Tuning a nanobody against a DinB-like protein

The target is a DinB-like domain-containing protein from Paenibacillus, or possibly one domain of it. The site is mostly helical, with exposed leucines beside charged side chains and adjoining loops. All structures and binding effects described here are computed, not measured in a laboratory.

Target sequence: MDTTITRNNDEIRRNFELTLERYLQELELMSDAQLSYKPSDIEWSVGQMYQHLIQSAMKMHLANVRLCISADEDSGKKKNQGKTETGEAVFAQTSFPPIRIRVPASPEYTPLQPDGRESIIQGFNEVSDEMRRMELLLEGTTQECTLAHPSFGGLNAEEWFALVEMHYRHHFLQLERLKMAWEERVQR

Starting nanobody sequence: EVQLVESGGGTVQPGGSLRLSCEVSGTNIIPVSMGWDRQAPGKQRELVATIITNGKEIYADSVKGRFAISRDKDKNTVYLEMNNLKPEDTAVYYCDVDYIDKKTKKLTRSWGQGTQVTVSS

Structure prediction before any mutation:
């Protein structure tokens, strides 16, 4: 029992909602200037980090939950490789390495600044709704189909679902760093 | 381009029944699931029921046992049988489809325009 997520999906969804609430509370406390502030040309703003959270969840993580579920029942003996060493460590420890979109850094993977705080709120609400939808869809799945994550290797539907919560929780480190960078800028 | 057309909505007394249907049209798609969401005034859109192409049916707790989802075997039409309707079921009901776009190979979701269901005494 060394590599399997042991939390049930209800617990994961509830923990995600607590994490999301904290991100929304922090957003409410930020000015528009703080939201768009980049500490340097190679770092993201908080707004870009929020866009990354929304896009990774909607376009990759939760999309892959749906794809795994749709393939899983009897066609779902589609074998992918197991997890990488990094993937095994992440799921065993519930800890992530620093996020670089899990892919090579490039302009096409750099999140755009958001249109504004309302677009972020709408995007987070969409992720929250999709998490609840996937929780229901995961009931009774066999967890045999996997889809490859660029850094973690083959993940099944429940692991892609759990990844959303783990990924959101991990970005608190980046959020705190960006808040400190803004505070230092304002003191100048 | 995918189009979804809902029909079968209307006004009914509490305890009544309605059958919604949704015809999905479009080329170059591979359906993955079809379903129904609803949105009551002042509330967020919420899942009602989904049927996956493998036949698995999923229901929101609030409608389980009262609603039944099904689809045409040729995969063009999805139905929602709504029984023992309550005032709380009053909403605009939206058909949705998840599909793989054959050109982009991406999973995509499309929504219909909605059909009104009103349950009032």
């Amino acid at each position: 029992m060394d590599t399997t997520i042991t939390r049930n999906n209800d617990e994961i969804r509830r923990n995600f909602e607590l994490t999301l609430e904290r991100y929304l509370q922090e957003l409410e406390l930020m000015s528009d200037a703080q939201l768009s502030y980049k500490p340097s040309d190679i770092e993201w703003s908080v707004g870009q980090m929020y866009q990354h959270l929304i896009q990774s969840a909607m376009k990759m993580h939760l999309a892959n939950v749906r794809l795994c579920i749709s393939a899983d029942e009897d066609s779902g003996k589609k074998k992918n490789q197991g997890k990488t060493e990094t993937g095994e460590a992440v799921f065993a420890q519930t800890s992530f390495p620093p996020i670089r979109i899990r892919v090579p850094a490039s302009p096409e993977y750099t999140p755009l600044q958001p249109d504004g705080r309302e677009s972020i709120i709408q995007g987070f609400n969409e992720v929250s709704d999709e998490m609840r939808r996937m929780e229901l869809l995961l009931e009774g799945t066999t967890q045999e189909c996997t889809l490859a994550h660029p850094s973690f290797g083959g993940l099944n539907a429940e692991e892609w679902f759990a990844l959303v919560e783990m990924h959101y929780r991990h970005h608190f480190l980046q959020l705190e760093r960006l808040k400190m960078a803004w505070e230092e800028r304002v003191q100048r | 381009e995918v189009q979804l057309v809902e029909s079968g909505g209307g006004t009914v007394q509490p305890g009544g029944s309605l059958r919604l249907s949704c015809e999905v049209s479009g080329t170059n798609i591979i359906p993955v699931s079809m379903g129904w969401d609803r949105q009551a005034p002042g509330k967020q859109r919420e899942l009602v029921a989904t049927i996956i192409t493998n036949g698995k049916e999923i229901y929101a707790d609030s409608v389980k046992g009262r609603f039944a989802i099904s689809r045409d075997k040729d995969k063009n039409t999805v139905y929602l049988e709504m029984n023992n309707l309550k005032p709380e079921d009053t909403a605009v009901y939206y058909c949705d489809v998840d599909y793989i776009d054959k050109k982009t190979k991406k999973l995509t979701r499309s929504w219909g325009q909605g059909t009104q269901v009103t349950v009032s005494s």

Residues are numbered sequentially along each chain, not by an antibody scheme. Each step mutates the parent, meaning the best binder so far, and is compared with it.

Is binding better after Val32Trp in CDR1?

Prediction: No, it is worse, and the parent stays. Val32 rests against the target's Ser70, whereas the tryptophan variant cannot be placed reliably on the target. The large ring may need more room than this spot offers.

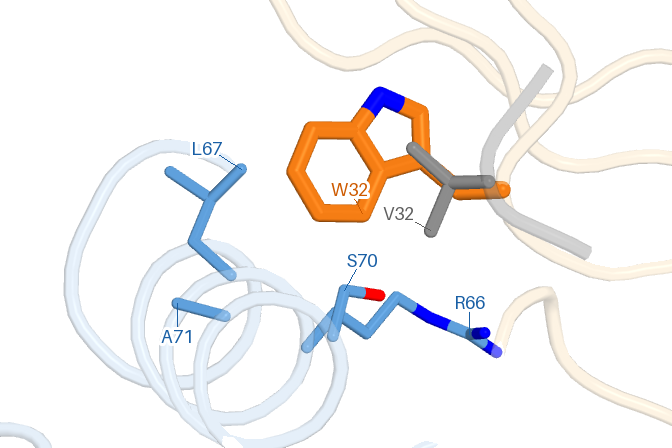
Val32Trp beside target Arg66, Leu67, Ser70 and Ala71, with the old side chain gray, the new one orange and target residues blue. Here and below, any dashes link polar atoms that lie close in one sampled model; the text goes by what most predictions agree on, which may be fewer bonds.

Should we worry that Asn54Arg in CDR2 and Arg109Glu in CDR3 might harm binding?

Prediction: Yes, binding is expected to worsen, so both are dropped. Asn54 lies against target Glu73. Arg109 forms a salt bridge with target Glu130, despite the nearby positive charges of Arg66 and Arg133. The variant has no dependable pose. A glutamate at 109 might repel Glu130, but the effects of the two mutations cannot be separated.

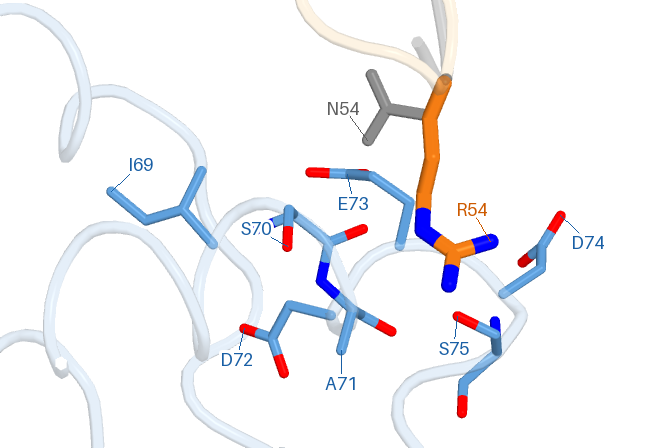
Asn54Arg, overlaid on the parent's pose, with target residues Ile69 through Ser75.

Are Lys102Leu and Lys106Trp, both in CDR3, an upgrade over the parent?

Prediction: No, they are a downgrade, and the lysines stay. Neither lysine has a lasting contact with the target, yet the variant's placement becomes uncertain. The contacts do not explain this result.

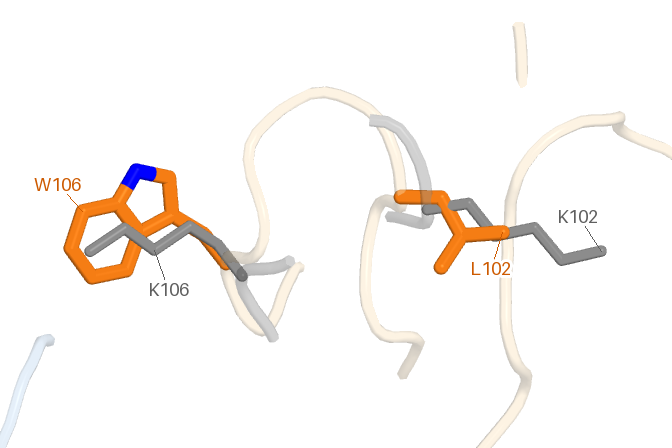
Lys102Leu and Lys106Trp, with no target residue near enough to draw.

Could Val32Thr in CDR1 and Ile58Val in CDR2 give the binder a tighter hold?

Prediction: Yes, a far tighter hold, and this becomes the parent. Thr32 meets target Ser70 as valine does, and Val58 keeps isoleucine's contacts with target Leu136 and Leu137. A hydroxyl may suit the polar serine, or a shorter side chain may sit more easily against the leucines. With the partners unchanged, the size of the gain is unexplained, and neither mutation can claim it alone.

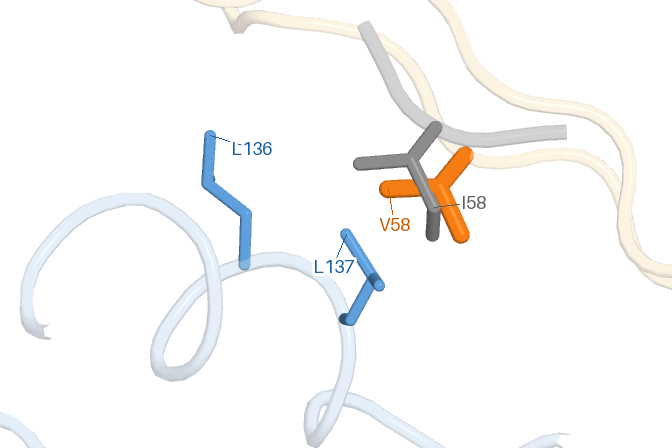
Ile58Val with target Leu136 and Leu137.

Does binding improve with Asn54Tyr in CDR2 and Leu107Val in CDR3?

Prediction: No, it worsens, and the pair is discarded. In this parent, Asn54 hydrogen-bonds to the backbone of target Ile69. Tyrosine keeps that bond and adds contact with Ser70 and Asp72. However, Leu107 spans target Ala63, Arg66 and Leu67, while valine here reaches only Leu67. Either the reduced packing or the bulkier tyrosine could be responsible.

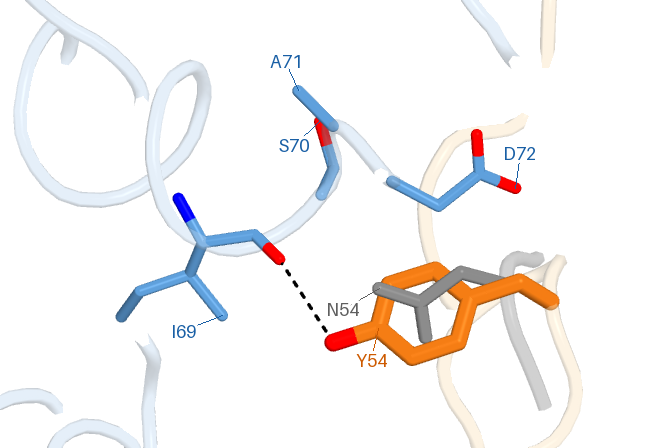
Asn54Tyr with target Ile69, Ser70, Ala71 and Asp72.

Is there reason to fear for binding with Thr32Phe and Asn54Tyr together?

Prediction: Yes, it should be far worse, so the parent stands. Thr32 touches target Ser70 and Asn54 bonds to the Ile69 backbone, but the variant finds no convincing position. Like the earlier tryptophan, phenylalanine may be too bulky at 32, although Tyr54 could contribute.

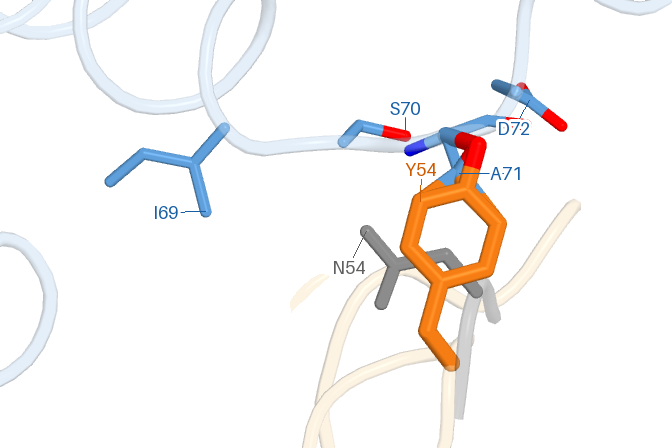
Asn54Tyr beside the target stretch from Ile69 to Asp72.

Do Asp96Glu and Arg109Lys in CDR3 make an upgrade?

Prediction: No, a large downgrade, and neither is kept. Asp96 forms a salt bridge with target Arg133, while Arg109 lies against that same arginine and pairs with Glu130. Both mutations preserve charge, yet no reliable pose emerges. This suggests that reach and shape matter in this charged cluster.

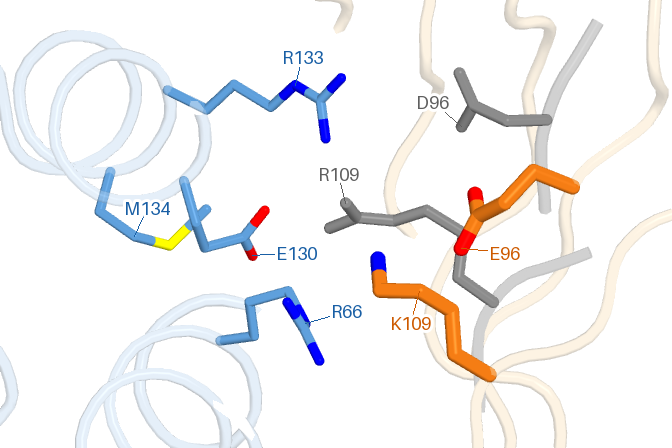
Asp96Glu and Arg109Lys with target Arg66, Glu130, Arg133 and Met134.

Might Thr50Lys in CDR2 tighten the binder's grip?

Prediction: No, the grip loosens, and threonine stays. Thr50 only grazes target Arg133, whereas lysine lies against Leu137. Bringing a positive charge near that arginine and a hydrophobic surface may cost more than the new contact returns.

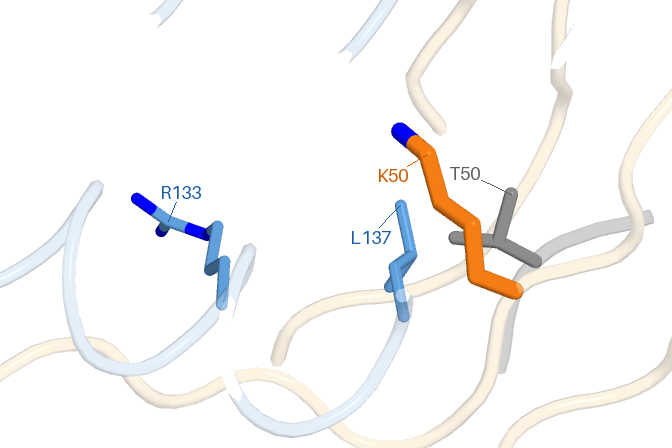
Thr50Lys with target Arg133 and Leu137.

Is binding better after Ser33Met in CDR1 and Leu107Val in CDR3?

Prediction: Better, yes, and both pass into the new parent. Ser33 has no consistent partner, but methionine reaches target Arg66 and Leu137. Val107 keeps Arg66 and Leu67 while giving up Ala63. Elsewhere, the binder's Thr50 gains contact with Leu137, and its Asn54 loses the bond to Ile69. Methionine's added packing is a plausible source of the gain, though it is not tested alone.

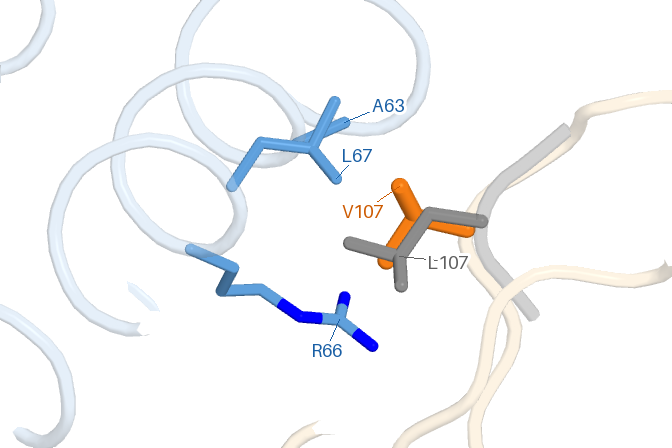
Leu107Val with target Ala63, Arg66 and Leu67.

Should we be concerned about Met33Trp combined with Thr50Ser?

Prediction: Yes, binding is expected to fall sharply, and the parent is retained. Met33 and Thr50 both touch target Leu137, with Met33 also meeting Arg66. The variant has no trustworthy placement. A rigid ring may not fit where flexible methionine does, and serine lacks a methyl group that may help against the leucine.

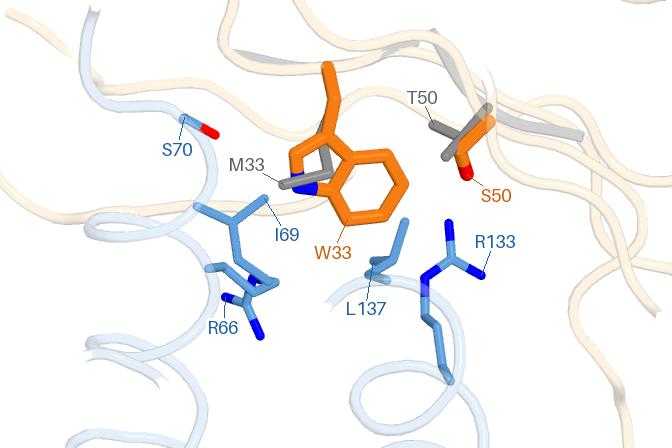
Met33Trp and Thr50Ser with target Arg66, Ile69, Ser70, Arg133 and Leu137.

Is Met33Leu in CDR1 with Ile100Leu in CDR3 an upgrade on the parent?

Prediction: No, it is a steep downgrade and is set aside. Leu33 keeps target Arg66 but loses Leu137, and Leu100 does not maintain isoleucine's contact with Leu67. The binder's Ile52 also leaves Ser70, and its Lys56 loses a hydrogen bond to Thr141. Similar hydrophobicity apparently cannot make up for a different shape.

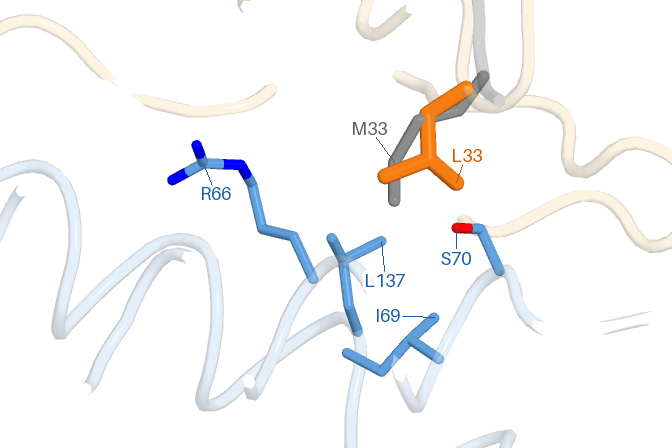
Met33Leu with target Arg66, Ile69, Ser70 and Leu137.

Could Arg109Tyr strengthen the hold on the target?

Prediction: No, the hold is far looser, so arginine stays. Tyrosine cannot reproduce the salt bridge to target Glu130, and the variant's pose is unresolved. This single mutation suggests that arginine's pairing with Glu130 and its packing against Arg133 outweigh repulsion from the target's arginines.

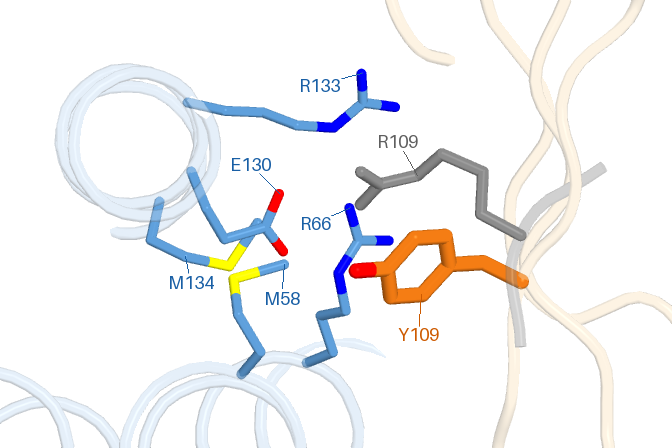
Arg109Tyr with target Met58, Arg66, Glu130, Arg133 and Met134.

Does Thr32Leu make binding better, or not?

Prediction: Better, and this variant becomes the parent. Leu32 keeps the contact with target Ser70, extends to Leu67, and hydrogen-bonds to Ser70 through its own backbone. Leucine seems long enough to reach the hydrophobic neighbor without the bulk of an aromatic ring.

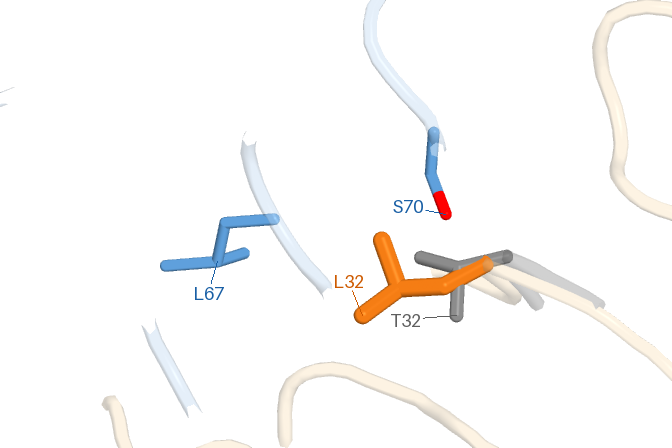
Thr32Leu with target Leu67 and Ser70.

Need we worry that Tyr59Arg in CDR2 might spoil binding?

Prediction: No, binding seems about the same, and the parent is kept. Both side chains merely brush target Leu136, which may explain the tolerance. The binder's Thr50 loses contact with Leu137 at no evident cost.

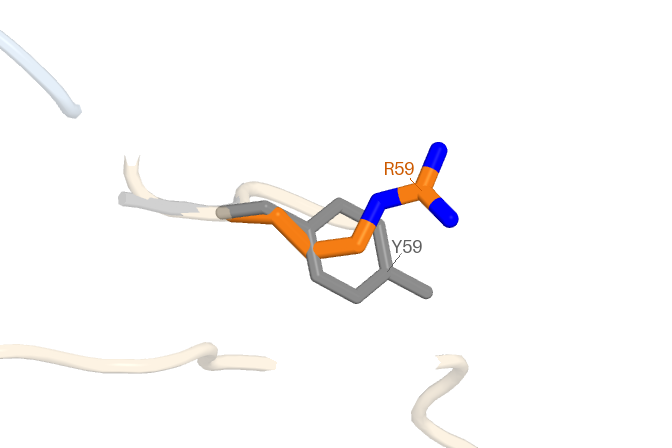
Tyr59Arg, with no target residue close enough to show.

Would Leu32Phe in CDR1 and Asp98Ile in CDR3 upgrade the parent?

Prediction: No, they are a major downgrade and are not carried forward. Leu32 sits against target Leu67 and Ser70, and Asp98 forms a salt bridge with Arg66. The variant settles into no clear pose. Crowding at 32, loss of the charge pair, or both could account for this.

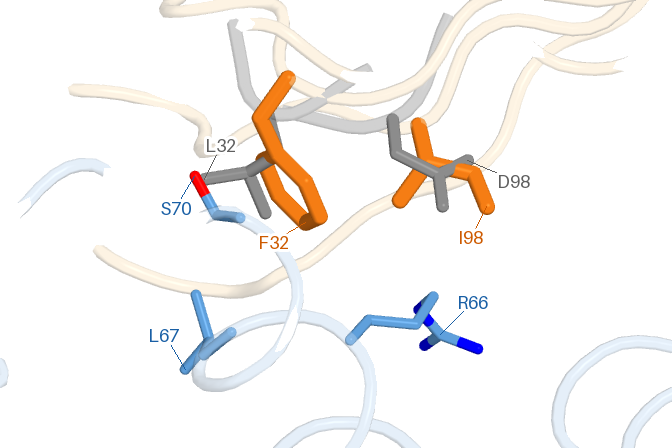
Leu32Phe and Asp98Ile with target Arg66, Leu67 and Ser70.

Can Val58Gly in CDR2 and Asp96Ile in CDR3 produce a tighter hold?

Prediction: No, a looser one, and the parent remains. Glycine hardly reaches valine's partners, target Leu136 and Leu137, while isoleucine reduces the Arg133 salt bridge to a glancing touch. The binder's Ile52 and Lys56 gain packing against Leu137, but Lys56 loses its hydrogen bonds to the Leu137 backbone and Thr141. Its Asp98 also comes near the like-charged target Glu130. These costs probably outweigh the added packing.

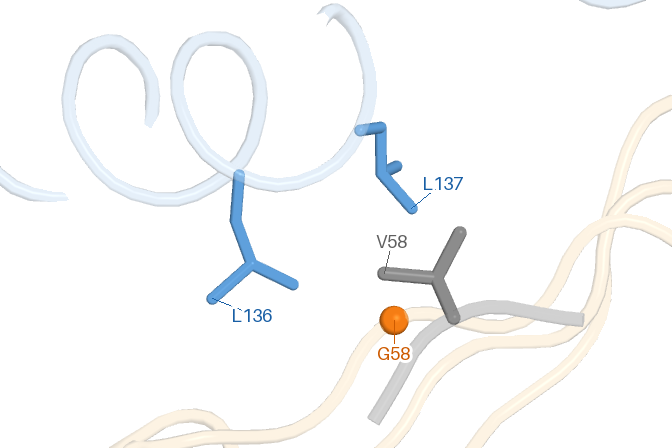
Val58Gly with target Leu136 and Leu137.

The best design overall carries Val32Leu, Ser33Met, Ile58Val and Leu107Val. It is predicted to bind far better than the starting nanobody, with a confidently modelled interface.

Final sequence: EVQLVESGGGTVQPGGSLRLSCEVSGTNIIPLMMGWDRQAPGKQRELVATIITNGKEVYADSVKGRFAISRDKDKNTVYLEMNNLKPEDTAVYYCDVDYIDKKTKKVTRSWGQGTQVTVSS

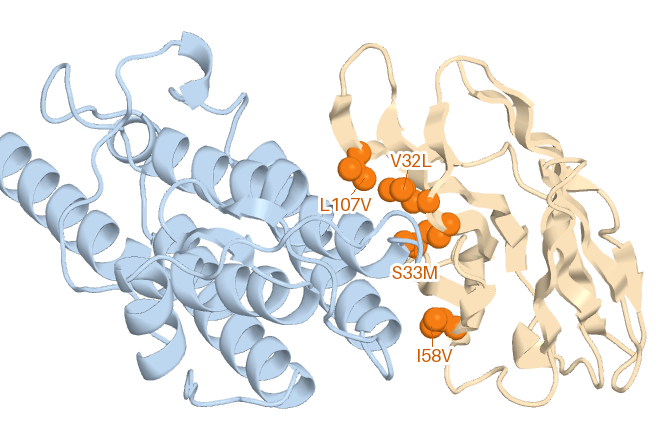
The final complex, with the target pale blue, the binder pale orange and side chains that differ from the start as orange spheres.

What does this target want from a binder? The predictions favor well-fitted, nonaromatic hydrophobic side chains over its leucines. The binder's Leu32, Ile100 and Val107 cover target Leu67, while its Met33, Thr50 and Val58 gather around Leu137. Among the retained mutations, only leucine at 32 shows its benefit in isolation.

They also favor keeping the charged network: binder Asp37 and Asp96 with target Arg133, Asp98 with Arg66, and Arg109 with Glu130. In the final model, binder Asn54 again hydrogen-bonds to the Ile69 backbone, and Lys56 bonds to Thr141 and the backbone of Leu137 and Glu139.

The predictions argue against aromatic rings at 32, lysine at 50 and tyrosine at 109. Less certainly, because the mutations come in pairs, they discourage tryptophan or leucine at 33, glycine at 58, large side chains at 54, and changes to Asp96, Asp98 or Arg109, even the tested pair that preserves charge.